Engineer: The target is the putative Se/S carrier protein-like domain-containing protein from a Fermentibacteria bacterium, possibly a single domain of it: MADHLYMIFKSMTHVLSAERTARKSGIFCRMVPIPREISTDCGMCISVKTQDGPAFLDAVKEKGLEPERVEEHEGSGPKSRCYYS

The starting antibody Fv is: VH: DVQLQESGPSLVKPSQTLSLTCSVTGDSITSGYWSWIRKFPGNRLEYMGYVDLEGGTYYNPSLKSRISITRDTSKNQYYLDLNSVTTEDTATYYCANRILNYWGQGTLVTVSA VL: DIVLTQSPATLSVTPGNSVSLSCRASQSVSLLLHWYQQKSHESPRLLIKYASFPESGIPSRFRGRGRGTRFRLSINSVETEDFGMYFCQQSAGELYTFGGGTKLEIK

Computed backbone of the complex, before any changes:
Amino acid sequence: MADHLYMIFKSMTHVLSAERTARKSGIFCRMVPIPREISTDCGMCISVKTQDGPAFLDAVKEKGLEPERVEEHEGSGPKSRCYYS
Amino acid sequence: DVQLQESGPSLVKPSQTLSLTCSVTGDSITSGYWSWIRKFPGNRLEYMGYVDLEGGTYYNPSLKSRISITRDTSKNQYYLDLNSVTTEDTATYYCANRILNYWGQGTLVTVSA
Amino acid sequence: DIVLTQSPATLSVTPGNSVSLSCRASQSVSLLLHWYQQKSHESPRLLIKYASFPESGIPSRFRGRGRGTRFRLSINSVETEDFGMYFCQQSAGELYTFGGGTKLEIK
Repeated sequence: MADHLYMIFKSMTHVLSAERTARKSGIFCRMVPIPREISTDCGMCISVKTQDGPAFLDAVKEKGLEPERVEEHEGSGPKSRCYYS
Repeated sequence: DVQLQESGPSLVKPSQTLSLTCSVTGDSITSGYWSWIRKFPGNRLEYMGYVDLEGGTYYNPSLKSRISITRDTSKNQYYLDLNSVTTEDTATYYCANRILNYWGQGTLVTVSA
Repeated sequence: DIVLTQSPATLSVTPGNSVSLSCRASQSVSLLLHWYQQKSHESPRLLIKYASFPESGIPSRFRGRGRGTRFRLSINSVETEDFGMYFCQQSAGELYTFGGGTKLEIK
């Protein structure tokens, strides 16, 4: 099982709203650059520990903030940052 | 815990409007999204649409010209209206929350002359 | 629209044996796939959400796996109360869609 789940939303507005919703629900998450494996564009997504994934997803879904993709990721680090390739 | 219960007529004539009520207890309908789903003979499930926190709606494109989902926050109820029904609309109709972890018991509606 | 194809359509099993049910999506749904059980004259019951996470109160013999376009539901040591219909459902598209179902029946 991967350490983290990446929550990919259709816009930055949705990312900000989802992060705020999770915080109000007491769910820890981090706003991080979208890994290059997922997108060549520089953008942001939300990283959550796998164990908190279902709670995060249920909370944002109840507020109509459904991610378009959920991807598994092993750890978080510089390999996920956005830079030239 | 949230409970949902469908009510309405079990028989509707072709060309009429199918109208159903979902009564919600254990939560306010203004705090979530609420769905209608139907199951045809032969076990095919179809998501019909939802009403959101503010009364806005989303409809399955295949039904968009015929479907209306509304709510009454004072009664904690939401409604399905499906216009111009045919025998092909015969199905068991369910109300459910957006996550689909709470479902009503379902009500069979037969469309027959 | 995202089409979910379940196989087999019917699965006959003797209680105590294990089974695996398949769901394929016409395009990637990432982890946004869910499994439901529906017994005769009952409403659907959420079993597994987000591919692999059991809903509260679901017995541990139910396990989900998969991602993208290929998903499986496993039932270890099938019990008599497990017979019925099983559906997958995706929440990646704007429109939720369901698979055609797998009927689990006694052999």

How does it sit?

Analyst: All structures and binding effects here are inferred by computation rather than observed. Numbering is sequential along each chain; binder residues carry VH or VL, and unlabelled residues are the target's.

Along a target helix, VL Tyr50 packs against Pro54 and Leu57 and hydrogen-bonds to Asp58, which forms a salt bridge with VL Lys49. VL Phe53 covers Thr50 and Pro54, and VH Ile99 meets Asp58, Lys61 and Glu62. VH Tyr33 and VH Leu53 lean on Lys63, while VH Arg98 and VL Tyr96 engage Glu66 in the following loop. On a strand, VL Ser30, VL Leu31 and VL Leu32 gather around Val70, and VL Arg67 pairs with Glu72.

Engineer: Should VH Tyr33→Gly + VL Ser52→Gln go into affinity maturation?

Analyst: Optional; predicted binding seems unaffected, so the start remains our template, the design each trial builds on. The ring's contacts with Lys63 and Gly64 disappear, and the pose shifts. VH Arg98 loses its salt bridge, but VL Leu31 gains a backbone hydrogen bond with Val70 and VL Leu32 reaches Glu68 and Arg69, which may compensate.

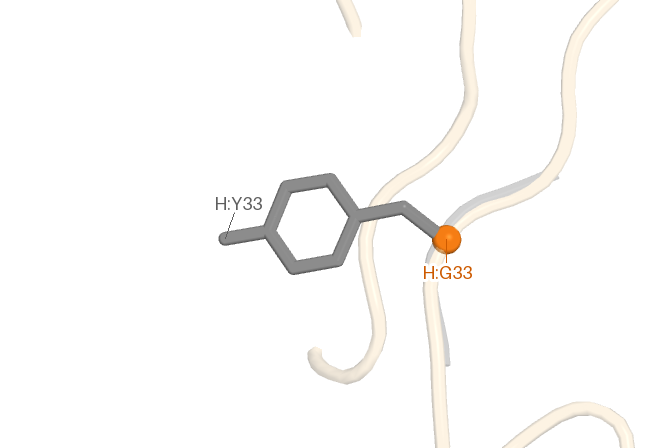
VH Tyr33→Gly, with the old binder overlaid on the new pose and no target residue near enough to draw; close-ups show old side chains gray, new ones orange and target residues blue. Here and below, any dashes link polar atoms that lie close in one sampled model; the text follows the consensus of the predictions, so the two can differ.

Engineer: Does VH Ser31→Thr + VL Leu32→Trp weaken or strengthen the grip?

Analyst: It is predicted to weaken it greatly. No reliable pose emerges. In the template, VH Ser31 only grazes Lys63, whereas VL Leu32 rests on Val70, where tryptophan may be too bulky.

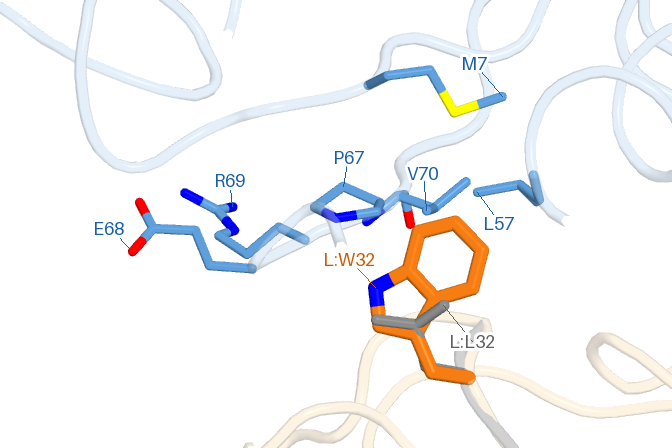
VL Leu32→Trp, overlaid on the template's pose beside target Leu57, Glu68, Arg69 and Val70.

Engineer: Does VH Ile99→Val + VL Ser52→Leu strengthen the hold?

Analyst: Yes, modelled binding strengthens, and both changes enter the template. In CDR-H3, the smaller valine keeps Lys61 and Glu62 but lets go of Asp58. In CDR-L2, leucine packs against Met1, which serine hardly reached. VL Phe53 adds Met1 and Leu5, and VL Leu31 bonds to Val70 backbone to backbone. A broader hydrophobic patch plausibly helps, though neither change is isolated.

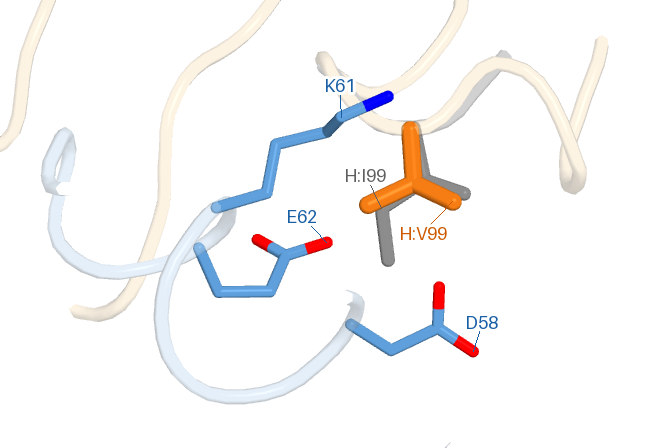
VH Ile99→Val beside target Asp58, Lys61 and Glu62.

Engineer: Should VH Gly32→Lys + VH Thr57→Ala go forward?

Analyst: Yes; the pair seems to boost predicted binding and joins the template. Lysine in CDR-H1 lies against Glu62, which glycine only brushed, and its positive charge may suit that acidic neighbour. The backbone of VH Ser31 gains a hydrogen bond to Lys63. VH position 57 has no lasting contact either way.

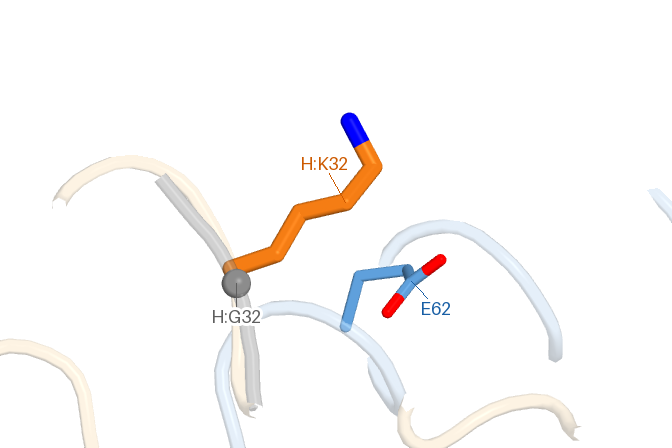
VH Gly32→Lys beside target Glu62.

Engineer: Does VH Leu53→Phe + VL Leu31→Ser loosen or tighten the grip?

Analyst: It loosens the computed grip sharply. Phenylalanine still meets Lys63, but serine gives up leucine's packing against Val70 and Glu72 and the backbone bond with Val70. VL Leu52 also loses Met1. Serine may be too small to seat CDR-L1 on the strand.

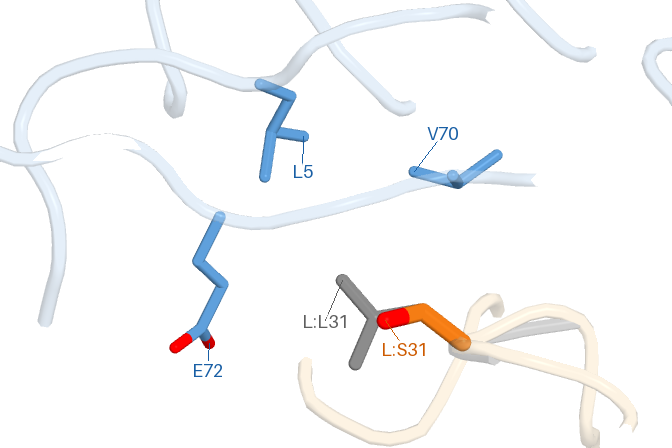
VL Leu31→Ser beside target Leu5, Val70 and Glu72.

Engineer: Does VL Phe53→Val + VL Tyr96→Trp strengthen binding?

Analyst: No, predicted binding gets far weaker. The variant cannot be placed with confidence, so only the old contacts offer clues. Valine may be too short to span Met1, Leu5, Thr50 and Pro54, and tryptophan may not reproduce tyrosine's hydrogen bond to Glu66.

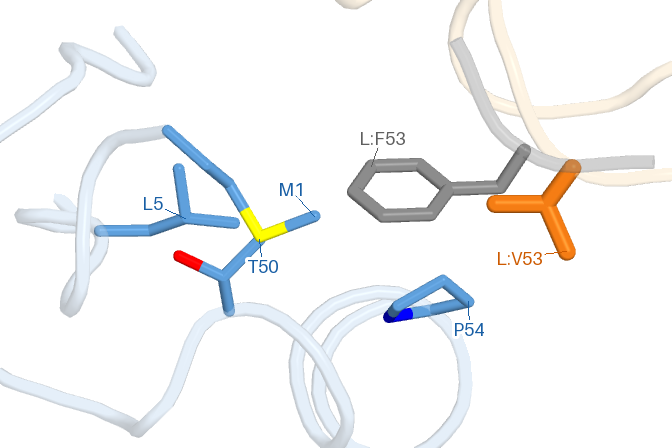
VL Phe53→Val beside target Met1, Leu5, Thr50 and Pro54.

Engineer: Should VH Leu53→Val + VL Tyr50→Phe enter the maturation round?

Analyst: No; the pair seems to undermine modelled binding severely. Valine falls short of Lys63. Phenylalanine keeps Pro54 and Leu57 but loses the template's hydrogen bonds to Asp58 and Lys61, along with its packing against Lys61. That suggests the hydroxyl matters, although both losses could contribute.

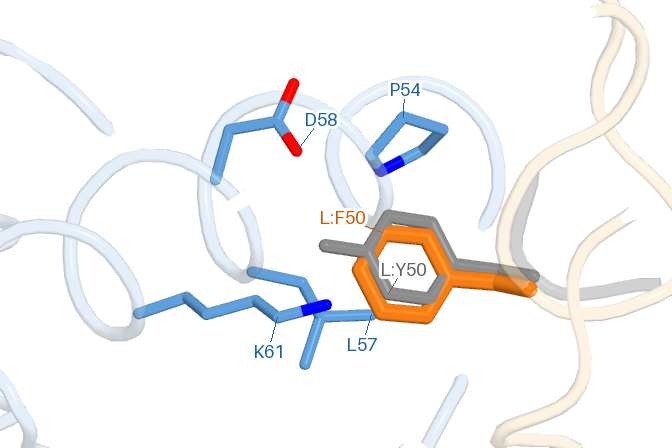
VL Tyr50→Phe beside target Pro54, Leu57, Asp58 and Lys61.

Engineer: Is the grip weaker or stronger with VL Ser30→Leu + VL Tyr50→Trp?

Analyst: Much weaker, by prediction. There is no dependable pose to inspect. The serine hydrogen-bonded to Val70's backbone and the tyrosine to Asp58 and Lys61; larger side chains lacking hydroxyls may fit these polar sites poorly.

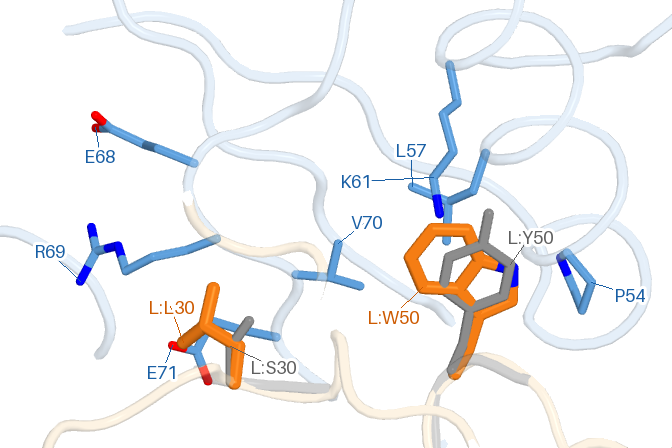
VL Ser30→Leu + VL Tyr50→Trp, overlaid on the template's pose near target Pro54, Leu57, Lys61, Arg69 and Val70.

Engineer: Does VL Leu31→Asp + VL Phe53→Ile improve the hold?

Analyst: No, binding is expected to fall steeply. Again the pose is uncertain. Aspartate would put a negative charge where leucine touched Val70 and acidic Glu72, and isoleucine may cover the patch around Pro54 less well than a flat ring.

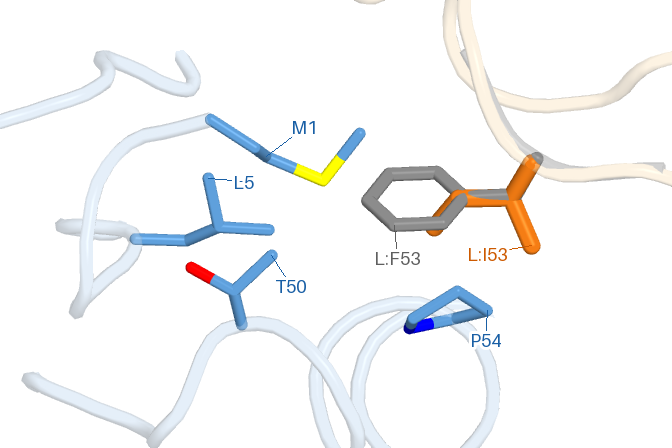
VL Phe53→Ile, overlaid on the template's pose beside target Met1, Leu5, Thr50 and Pro54.

Engineer: Should VH Ser31→Met + VL Ser30→Thr be included?

Analyst: Optional; computed binding seems unaffected, and the template stays. VH position 31 bonds to Lys63 through its backbone, which methionine does too. Threonine retains a hydroxyl and, like serine, contacts Arg69 and Val70 and bonds to Val70's backbone.

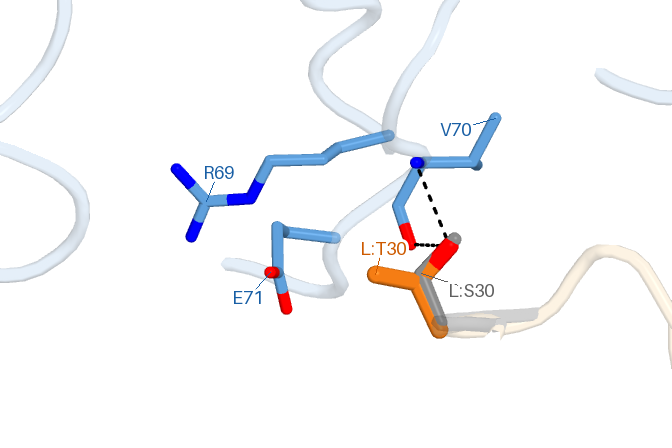
VL Ser30→Thr beside target Arg69, Val70 and Glu71.

Engineer: Does VH Tyr33→Ile + VH Leu53→Ile weaken or strengthen the grip?

Analyst: Neither; the predicted grip is essentially unchanged, so the template stands. VH Ile33 packs against Glu62, replacing tyrosine's backbone bond there and its contacts with Lys63 and Gly64. VH Ile53 still touches Lys63. The tyrosine ring again looks dispensable.

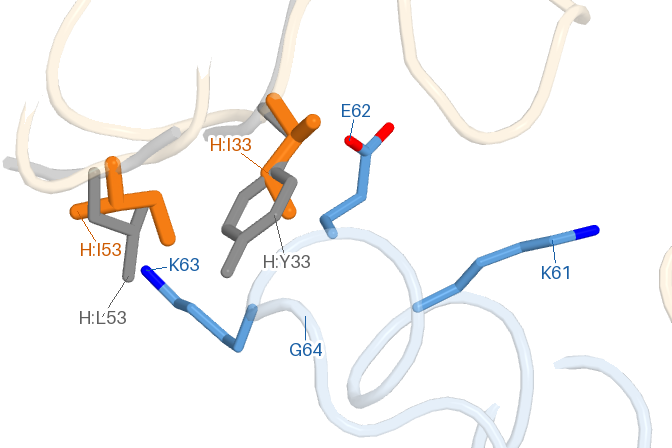
VH Tyr33→Ile + VH Leu53→Ile beside target Lys61, Glu62, Lys63 and Gly64.

Engineer: Does VL Ser30→Asn + VL Leu52→Val + VL Ser91→Gly + VL Gly93→Pro strengthen the hold?

Analyst: No, modelled binding gets weaker. Asparagine bonds to Glu71 instead of Val70's backbone, and VL Leu31 loses both its Val70 backbone bond and its Glu72 contact. Valine keeps Met1, glycine only skims Glu66, and proline adds packing there. The disturbed strand contacts may outweigh that addition.

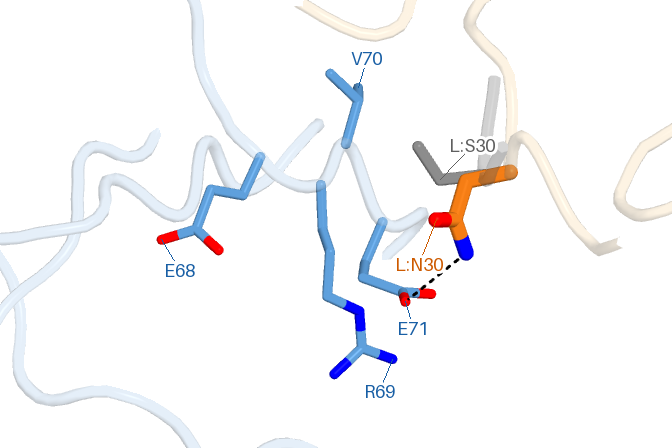
VL Ser30→Asn beside target Glu68, Arg69, Val70 and Glu71.

Engineer: Should VH Leu53→Asp + VH Asn101→Thr + VL Ser30→Thr + VL Ala92→Leu go into maturation?

Analyst: Yes; together they seem to boost predicted binding, and all enter the template. VL Leu92 in CDR-L3 packs against Glu68, which alanine scarcely reached, while VL Thr30 preserves serine's contacts. VH Asp53 only grazes Lys63, and VH position 101 stays off the target.

Elsewhere, VH Tyr33 and VH Arg98 gain contacts with Glu62, while VL Leu31 and VL Tyr96 lose their hydrogen bonds to Val70 and Glu66, respectively. The added packing may help, but no single change can take the credit.

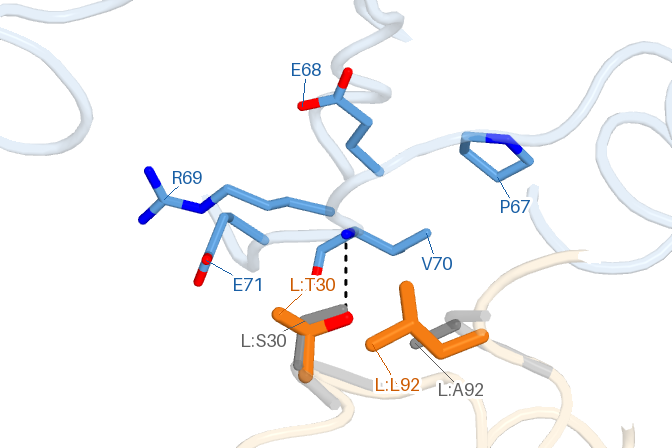
VL Ser30→Thr + VL Ala92→Leu beside target Pro67 through Glu71.

Engineer: Does VH Tyr33→Arg + VH Asn97→Tyr loosen or tighten the grip?

Analyst: It is predicted to loosen it greatly. Arginine gains a salt bridge with Glu66 and a bond to Lys61's backbone but leaves Lys63 and Gly64. The new tyrosine loses asparagine's hydrogen bond to Glu62. Backbone bonds from VH Ser31 to Lys63 and VH Arg98 to Glu62 also vanish, so the network at the helix end may be worth more than the new charge pair.

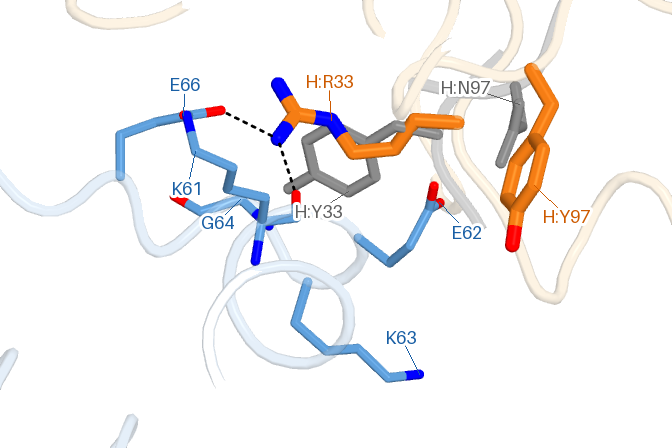
VH Tyr33→Arg + VH Asn97→Tyr beside target Lys61 through Gly64 and Glu66.

Engineer: Does VH Ile29→Val + VH Lys32→Gly strengthen binding?

Analyst: No, computed binding gets much weaker. VH position 29 has no stable contact before or after. Glycine surrenders lysine's packing against Glu62, VH Tyr33 loses hold of that residue too, and VH Arg98 ends up near the similarly charged Lys61. The lysine may help organize this region.

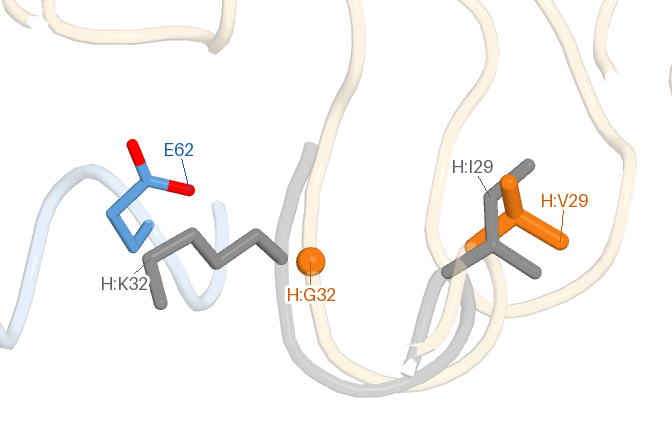
VH Ile29→Val + VH Lys32→Gly with target Glu62.

Engineer: Should VH Lys32→Gly + VL Glu55→Gln go forward?

Analyst: No; this seems to undermine predicted binding badly. Neither residue at VL position 55 engages the target. Lysine's contact with Glu62 goes, as do the backbone bonds to it from VH Arg98 and VH Val99, although VL Tyr96 picks up Lys61. Large drops with different partners point to the lysine's removal, without isolating it.

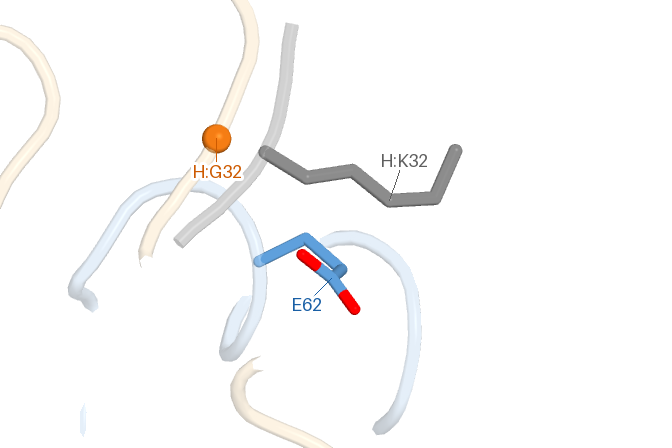
VH Lys32→Gly beside target Glu62.

Engineer: Is the grip weaker or stronger with VL Leu52→Tyr + VL Phe53→Met?

Analyst: Far weaker, as modelled. Tyrosine still reaches Met1, but methionine keeps only Pro54, losing Met1, Leu5 and Thr50. VH Tyr33 and VH Arg98 also lose their backbone bonds to Glu62. A flexible chain appears to be a poor substitute for the broad ring.

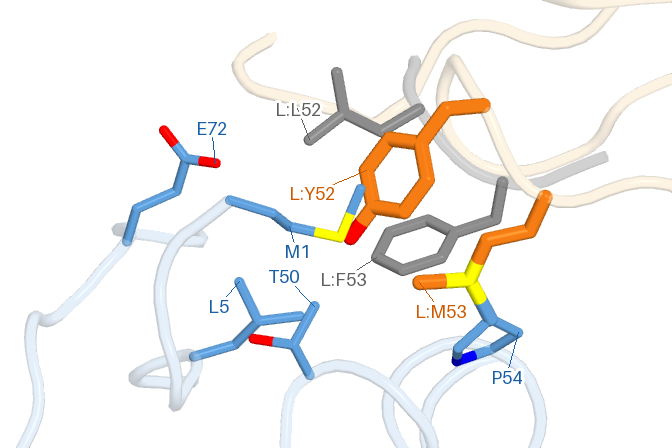
VL Leu52→Tyr + VL Phe53→Met beside target Met1, Leu5, Thr50, Pro54 and Glu72.

Engineer: Which design comes out best overall?

Analyst: The current template, which carries VH Gly32→Lys + VH Leu53→Asp + VH Thr57→Ala + VH Ile99→Val + VH Asn101→Thr + VL Ser30→Thr + VL Ser52→Leu + VL Ala92→Leu. It is predicted to bind far better than the start, with a confidently modelled interface.

Its sequence is: VH: DVQLQESGPSLVKPSQTLSLTCSVTGDSITSKYWSWIRKFPGNRLEYMGYVDDEGGAYYNPSLKSRISITRDTSKNQYYLDLNSVTTEDTATYYCANRVLTYWGQGTLVTVSA VL: DIVLTQSPATLSVTPGNSVSLSCRASQSVTLLLHWYQQKSHESPRLLIKYALFPESGIPSRFRGRGRGTRFRLSINSVETEDFGMYFCQQSLGELYTFGGGTKLEIK

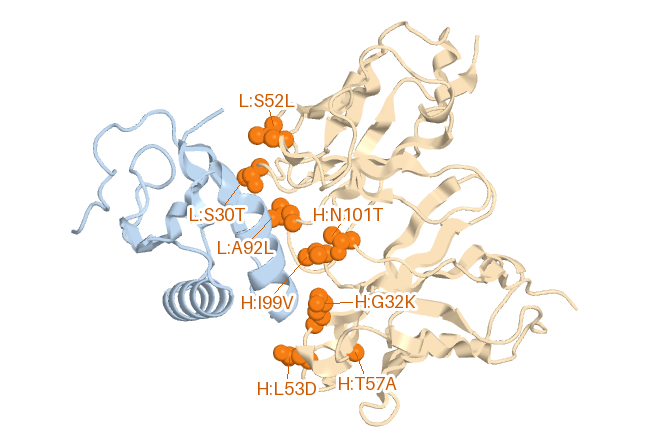
The whole final complex, with the target pale blue, the binder pale orange and side chains that differ from the start as orange spheres.

Engineer: What does this target want from a binder?

Analyst: The predictions favor holding the helix and the Val70 strand together, though grouped changes make each preference an inference. Around Met1, Leu5 and Pro54, they favor hydrophobic cover from VL Leu52 and VL Phe53. Mid-helix, VL Tyr50 supplies both a ring and a hydroxyl, and VL Lys49 balances Asp58. At the helix end, Glu62 is the hub, met by the long, positive VH Lys32, polar VH Asn97, compact VH Val99 and nearby backbone groups.

On the strand, they favor serine or threonine at VL position 30, leucines at VL positions 31 and 32, and possibly VL Leu92 against Glu68. VH Arg98 and VL Arg67 provide salt bridges to Glu66 and Glu72. VH positions 31, 33 and 53 tolerate some variety.

The predictions argue against removing the VL Phe53 ring, the VL Tyr50 hydroxyl or the VH Lys32 side chain, making VL position 31 small and polar or acidic, and putting bulky aromatics at VL position 32 or VH position 97.